Editing a nanobody against bacterial ribosomal protein uL18

The starting design is a 121-residue nanobody (VHH) that sits against the beta strands of uL18, a protein of the bacterial large ribosomal subunit. All structures and binding effects here are computed, and none is measured in the lab.

Target (possibly one domain of the protein): MPTKIEARLKRKNRIRKKLSGTTERPRLTVYKSLKHIYAQVVDDTTGKTLAFASSLSKDLKGQDEGDKKADAKRVGALIAQKCKAANVEAVVFDRNGFPYHGRIAAVADAAREAGLKF

Starting nanobody: QVQLQESGGGLVQAGGSLRLSCTYSGQTSGIIYVGWFRQAPGKERETVATIFFADNYAQYADAVKGRFTISRDNAKDTVYLEMNSLKPEDTAVYYCASSQYISSDRGFMNWGQGTQVTVSS

Computed backbone of the complex, before any changes:
């Protein structure tokens, strides 16, 4: 039977853990606004951004703004390409509290199709 | 490496208005969010409002919705907090802070020194 101190420590340790990335498996996280979608790959052990892509990027600018899912697919492909250039092969995916569907799923699916493992 | 400076605090009567300014400098190209926070004596610091730099999307604490507005002037490297219909419970030291992460739950890293807002009845 755990002591009062041990029970309190167990409750404290079960306070919600945030998904965390490492140098070997950094965190791919996403944000969506009304018009745009953003992806960032972060090494949470150093705080360093290893790759960043968005639908505002010069590489994607000029696309029809009414096709937000197509933009999300292009951002997914672009973040995977940037990860490859930075020697990042595998990530942990952090949906940043968004549901896993729509544009968020399109980013993830396109990144996987482009070779990023997660 | 990002430096933040608050200004615009002061004493104001209940029902009044103030506009706080947060001027950012240094290595500012990596800023993803700026937020306003406040801490009343004996209380924990709380989020007031945040602005996402890529598209200026703003979010507010429930206690200030409809009364406070966060905005940004890129030309002046400044984020504002316009506070209307002020109440005595808005009395606090107000801080601005920045984050380099699009995951808002990862916290804010660079903090200003704070500016006092006092709302008298």

Numbering runs sequentially along each chain, with no antibody scheme. The binder's CDR3 lies across the target's strands from Gln100 to Arg106, while in CDR2, Phe52 and Ala54 rest on target Tyr38 and Asp55 hydrogen-bonds to target Ser33. Every edit below is in the binder.

The first mutant is Ser103→Asn in CDR3, where the serine hydrogen-bonds to target Arg27 and Thr29. Following this edit, the binder is predicted to bind more strongly. Asparagine keeps those bonds, adds others to target Asp94 and Asn96, and packs against Thr29 and Asn96. Its longer amide side chain can both donate and accept hydrogen bonds, which probably suits this polar patch. The edit is carried forward.

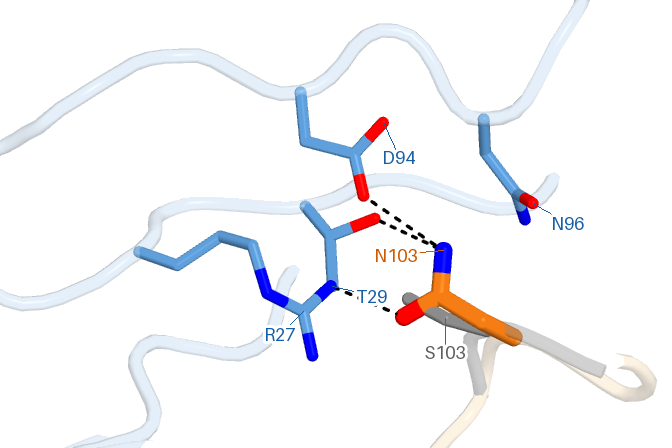
Ser103→Asn, with the old side chain in gray, the new one in orange, and target Arg27, Thr29, Asp94 and Asn96 in blue. Here and below, any dashes link polar atoms that lie close in one sampled model; the text goes by what most predictions agree on, which may be fewer bonds.

Tyr57→Phe removes the hydroxyl from a CDR2 residue that only grazes target Tyr31. The predicted change in binding is essentially nil. Phenylalanine makes no lasting contact with the target, so the hydroxyl seems to contribute little in this pose. Tyr57 stays.

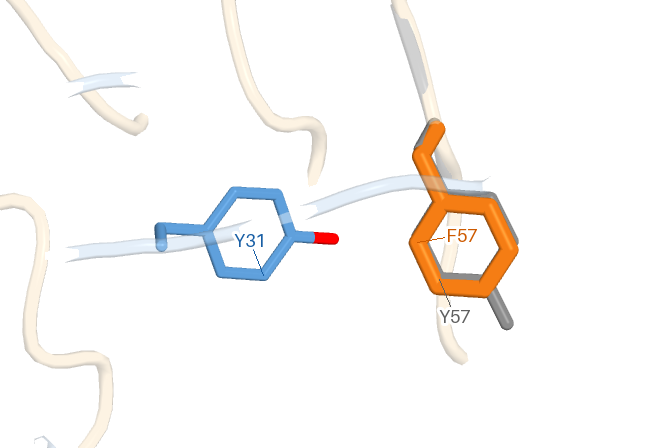
Tyr57→Phe, shown with target Tyr31.

Gly107→Asn adds a side chain at a CDR3 position with no stable target contact. In predicted binding, the result is a large loss relative to the best design so far. The mutant has no reliable placement on the target, so contacts cannot explain it. Glycine may allow a backbone shape or a tight fit that the loop needs, and it is retained.

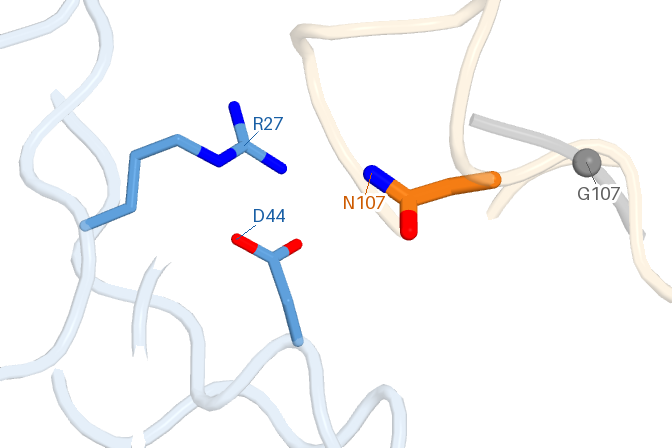
Gly107→Asn, shown with target Arg27 and Asp44.

Tyr101→Ile replaces a CDR3 ring that leans on target Val42. The edit appears inconsequential for predicted binding. Isoleucine packs on target Val42 and Gly47, and the pose shifts. Binder Tyr57 gains contact with target Tyr31 and Ser33, and binder Gln59 with Tyr31. Meanwhile, binder Ile102 leaves target Val30, and Asn103 loses its bonds to target Arg27 and Thr29. These changes may roughly cancel, and tyrosine is kept.

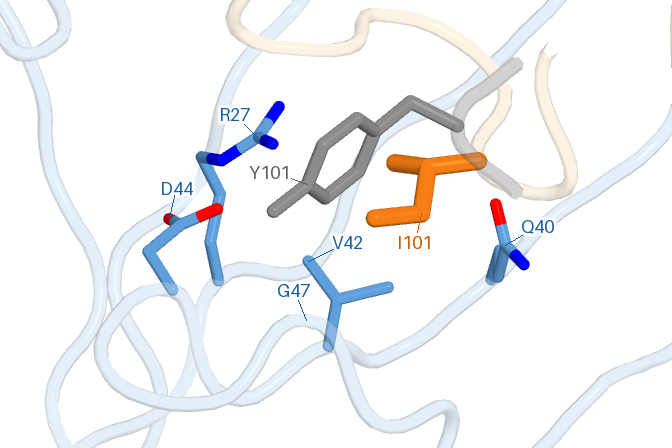
Tyr101→Ile, shown with target Arg27, Gln40, Val42, Asp44 and Gly47.

Arg106→Lys changes a well-connected CDR3 residue. The arginine forms a salt bridge with target Asp94, hydrogen-bonds to the backbone of Leu19, and packs on Lys18 and the like-charged Arg27. With lysine, the binder is predicted to bind more weakly. The pose moves, and lysine pairs with target Asp44 instead, resting on Arg16 and lying near the positive charges of both Arg16 and Arg27. Charge alone seems insufficient, perhaps because arginine's broad guanidinium group can hold several partners at once. Arg106 stays.

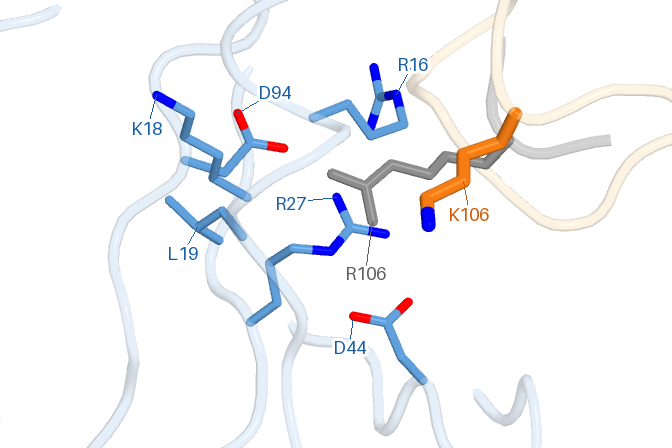
Arg106→Lys, shown with target Arg16, Lys18, Leu19, Arg27, Asp44 and Asp94.

Ile102→Leu alters the middle of the interface. The isoleucine lies on target Thr29, Val30, Tyr31, Tyr38, Ala39 and Gln40, with a backbone hydrogen bond to Gln40. The computed effect on binding is an increase. Leucine has the same partners and the same backbone bond, so the contacts do not explain the gain. Moving the branch one carbon farther from the backbone may simply fit the surface better. Leu102 is carried forward.

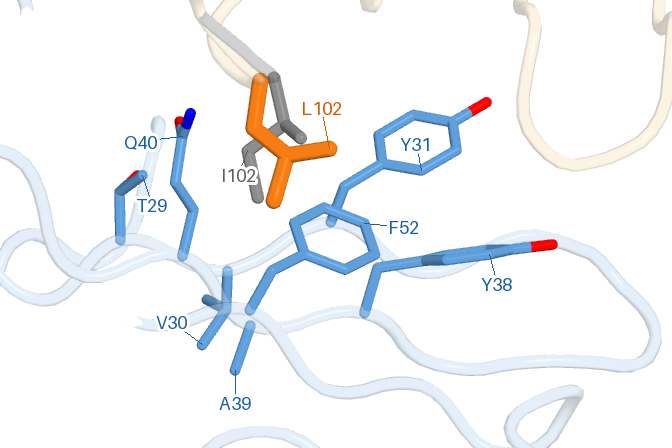
Ile102→Leu, shown with target Thr29, Val30, Tyr31, Tyr38, Ala39, Gln40 and Phe52.

Asp105→Ser takes a negative charge from CDR3, where the aspartate now just brushes target Asn96. Predicted binding comes out about level with the best design so far. Serine makes only a glancing contact with target Lys18, suggesting that neither side chain does much at this stage. Asp105 remains.

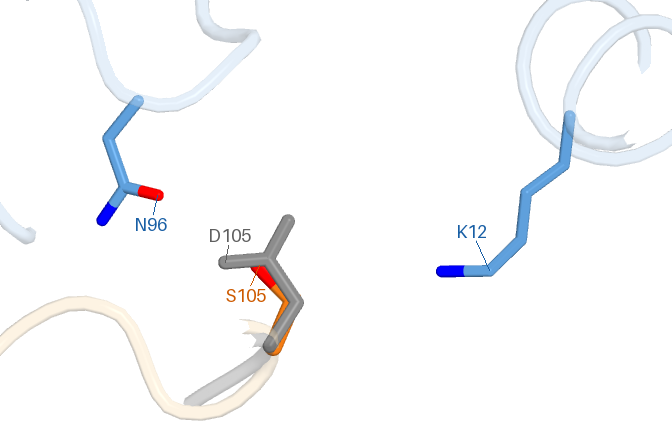
Asp105→Ser, shown with target Lys12 and Asn96.

Ser104→Arg puts a long, positive side chain at a CDR3 position that has no persistent target contact. In the prediction, this appears beneficial to binding. Arginine finds no regular partner either, so any explanation, such as an effect on loop shape, is a guess. It joins Asn103 and Leu102 in the best design so far.

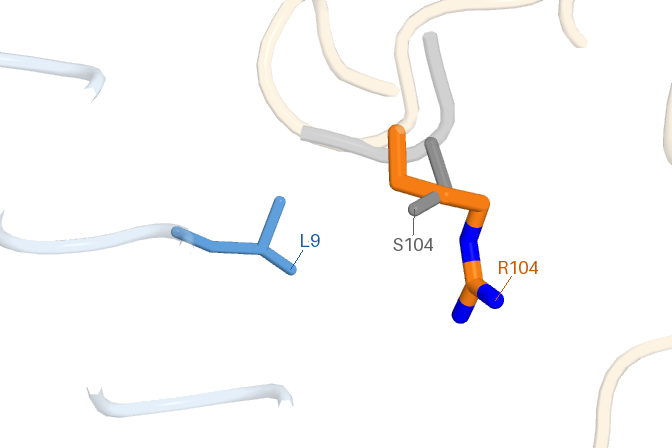
Ser104→Arg, with the old binder laid onto the new pose and target Leu9 drawn.

Phe52→Leu/Asn103→Tyr/Asp105→Glu spans CDR2 and CDR3. Binder Phe52 packs on target Tyr31 and Tyr38, Asn103 bonds to target Arg27, Thr29, Asp94 and Asn96, and Asp105 grazes Asn96. Following these edits, the binder is predicted to bind far more weakly, and no dependable pose emerges. A bulky tyrosine could disrupt the polar network at 103, but the edits cannot be judged separately. All are dropped.

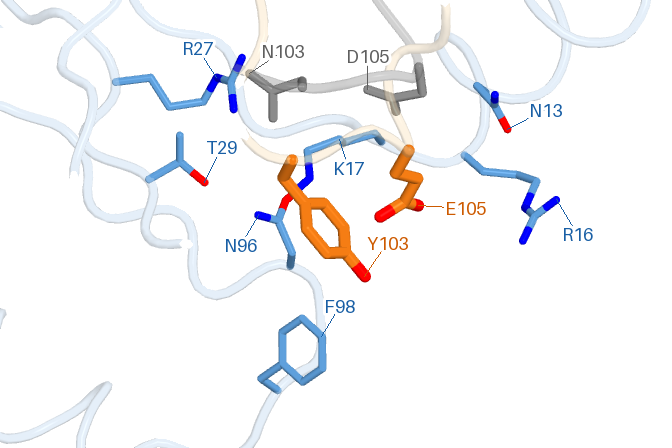
The Asn103→Tyr/Asp105→Glu edits, shown with target Asn13, Arg16, Lys17, Arg27, Thr29, Asn96 and Phe98.

Tyr101→Trp enlarges the ring that rests on target Val42 and Gly47. The predicted change in binding is a decrease. Tryptophan keeps Val42 and hydrogen-bonds to target Asp44, but it gives up Gly47, and the binder's neighboring Gln100 loses its bond to the Gly47 backbone. Since the smaller isoleucine is tolerated, the double ring may be too bulky to sit snugly by this target loop. Tyr101 is kept.

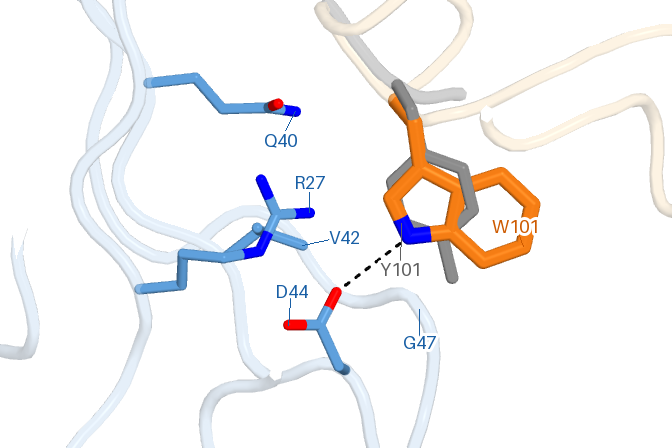
Tyr101→Trp, shown with target Arg27, Gln40, Val42, Asp44 and Gly47.

Tyr33→Phe/Tyr101→Val/Leu102→Val combines a CDR1 edit with two in CDR3. Binder Tyr33 lightly touches target Tyr31, Tyr101 covers Val42 and Gly47, and Leu102 occupies the central patch. The result is a large predicted loss in binding against the best design so far, with no trustworthy pose. Adjacent valines may leave too little side chain to cover the target's strands, although no single edit can be blamed. None is adopted.

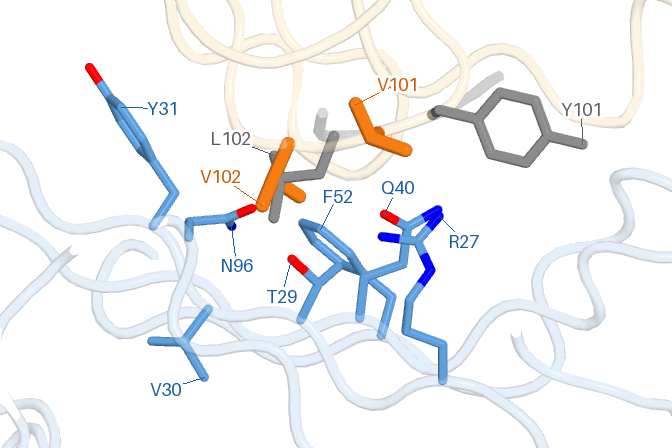
The Tyr101→Val/Leu102→Val edits, shown with target Arg27, Thr29, Val30, Tyr31, Gln40, Phe52 and Asn96.

Leu102→Thr changes only that central residue, which packs across target Thr29 to Tyr31 and Tyr38 to Gln40. It appears severely detrimental to predicted binding, and the binder cannot be placed with confidence. Threonine branches like the original isoleucine but is shorter and carries a hydroxyl, so the likely problem is lost hydrophobic bulk. Leucine stays.

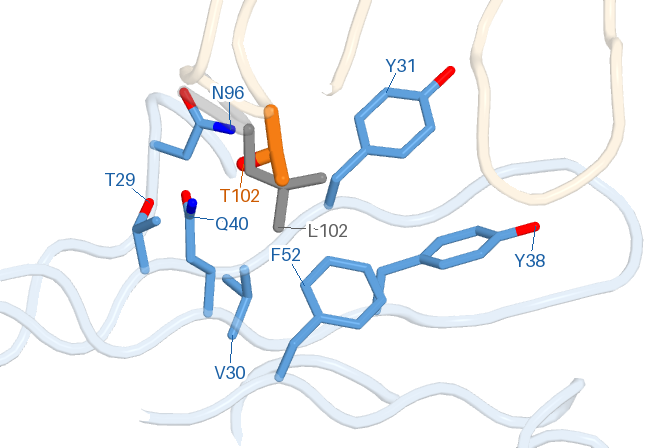
Leu102→Thr, laid onto the earlier design's pose, with target Thr29, Val30, Tyr31, Tyr38, Gln40, Phe52 and Asn96.

Tyr101→Arg/Asn103→Ser/Asp105→Asn replaces the ring on target Val42 and Gly47, the amide bonded to Arg27, Thr29, Asp94 and Asn96, and the aspartate skimming Asn96. With these edits, the binder is expected to bind much more weakly. There is no reliable pose to inspect. Serine at 103 undoes an earlier gain, and arginine at 101 might be repelled by the target's nearby Arg27, but their shares are unknown. The set is discarded.

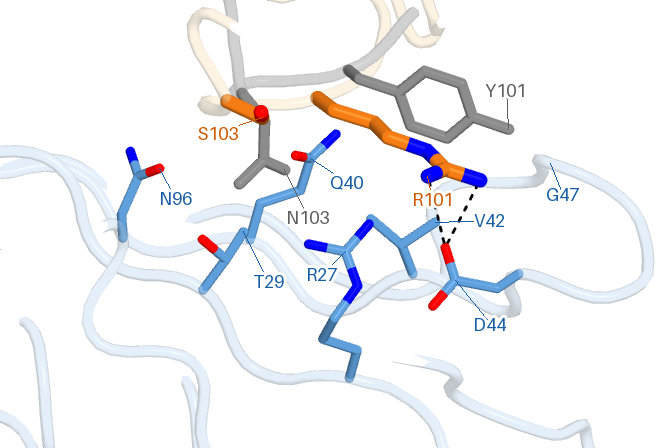
The Tyr101→Arg/Asn103→Ser edits, shown with target Arg27, Thr29, Gln40, Val42, Asp44, Gly47 and Asn96.

In Ile32→Trp/Asp105→Glu/Arg106→Lys, the CDR1 isoleucine starts out against the target's Phe52. Asp105 has its faint contact with target Asn96, and Arg106 engages target Leu19, Arg27 and Asp94. The computed effect on binding is a steep decrease, and the placement becomes uncertain. Lys106 is already unfavorable alone, and the added bulk at 32 or 105 may compound that. These edits are left behind.

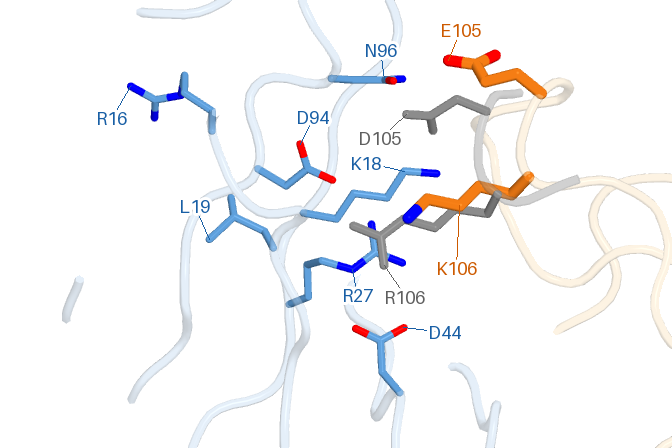
The Asp105→Glu/Arg106→Lys edits, shown with target Arg16, Lys18, Leu19, Arg27, Asp44, Asp94 and Asn96.

Leu102→Asp puts a carboxylate where leucine lies among target Val30, Tyr31, Tyr38 and their neighbors. Predicted binding falls far below that of the best design so far, and no credible pose is found. Aspartate has roughly leucine's branching pattern, but burying its charge would be costly. Together with the threonine mutant, this suggests that the site needs a nonpolar side chain. Leu102 is retained.

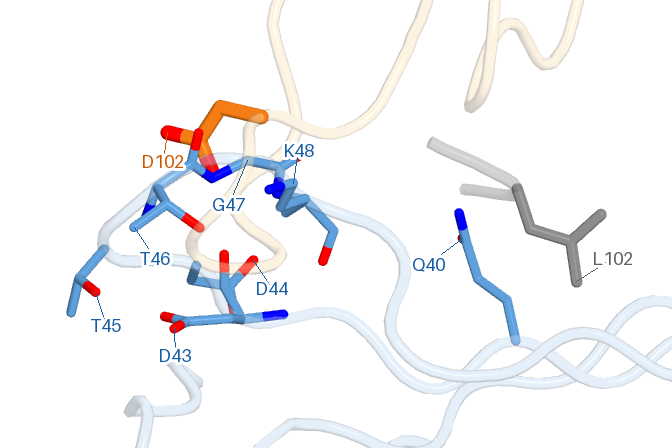
Leu102→Asp, laid onto the earlier design's pose, with target Gln40, Asp43, Asp44, Thr45, Thr46, Gly47 and Lys48.

Gly30→Asn/Phe52→Met/Phe108→Gln makes an edit in each CDR. Binder Gly30 and Phe108 have no consistent target contact, while binder Phe52 sits on target Tyr31 and Tyr38. The combination appears beneficial to predicted binding. Methionine keeps both tyrosine contacts, Asn30 still has no steady partner, and Gln108 only brushes target Lys18.

The pose also shifts. Binder Ile32 gains packing on target Gln40, Asp55 gains it on Tyr38, and Ala54 moves from Tyr38 to the target's Phe52. Binder Asn103 stops packing on target Thr29, and Arg106 loses its bond to Leu19. Flexible methionine may let CDR2 settle differently, but the credit belongs to the whole set, which is carried forward.

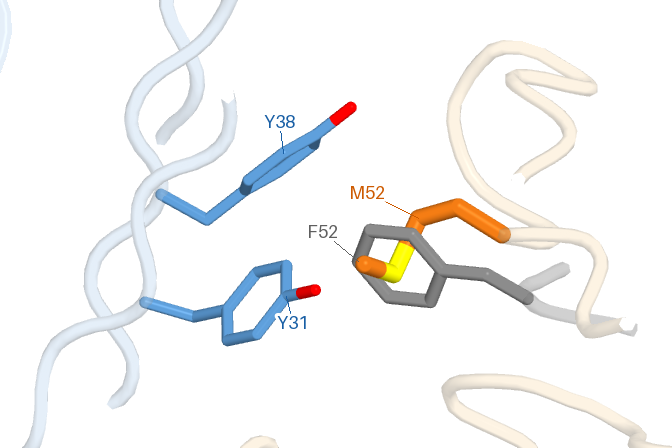
The Phe52→Met edit, shown with target Tyr31 and Tyr38.

That makes Gly30→Asn/Phe52→Met/Ile102→Leu/Ser103→Asn/Ser104→Arg/Phe108→Gln the best design overall. It is predicted to bind far better than the start, with a confidently modelled interface.

Final nanobody: QVQLQESGGGLVQAGGSLRLSCTYSGQTSNIIYVGWFRQAPGKERETVATIMFADNYAQYADAVKGRFTISRDNAKDTVYLEMNSLKPEDTAVYYCASSQYLNRDRGQMNWGQGTQVTVSS

In this complex, binder Tyr57 rests on target Ser33 and His36, while Gln59 and Arg104 contact target Tyr31. Binder Asp105 forms a salt bridge with target Lys18, as does framework Glu44 with target Lys12.

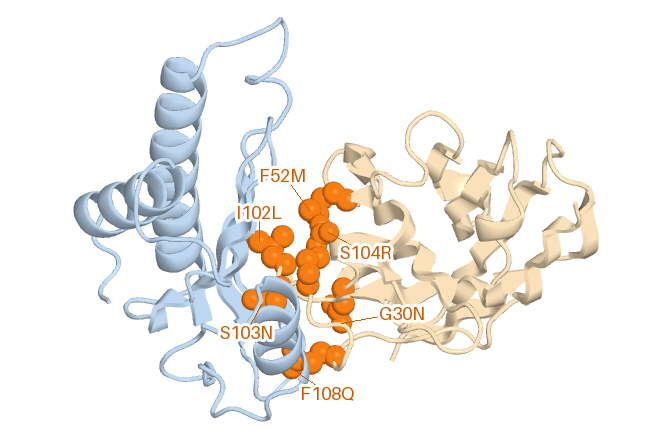
The whole final complex, with the target in pale blue, the binder in pale orange and side chains that differ from the start as orange spheres.

For this target, the predictions favor a CDR3 centered on a sizeable aliphatic residue at 102, preferably leucine, covering the strands around target Tyr31 and Tyr38 and bonding through its backbone to Gln40. Beside it, they favor asparagine at 103 for the polar patch of target Arg27, Thr29, Asp94 and Asn96, and tyrosine or isoleucine at 101 against target Val42. Binder position 52 covers the target's tyrosines with a hydrophobic side chain, either phenylalanine or, as part of the final combination, methionine.

The predictions also prefer arginine at 104, for unclear reasons, and at 106, although Arg106 is not among the final pose's main contacts. Positions 57 and 105 tolerate the modest single edits tried. What they argue against is a small polar or charged residue at 102, tryptophan at 101, lysine at 106, and giving up Gly107 for asparagine.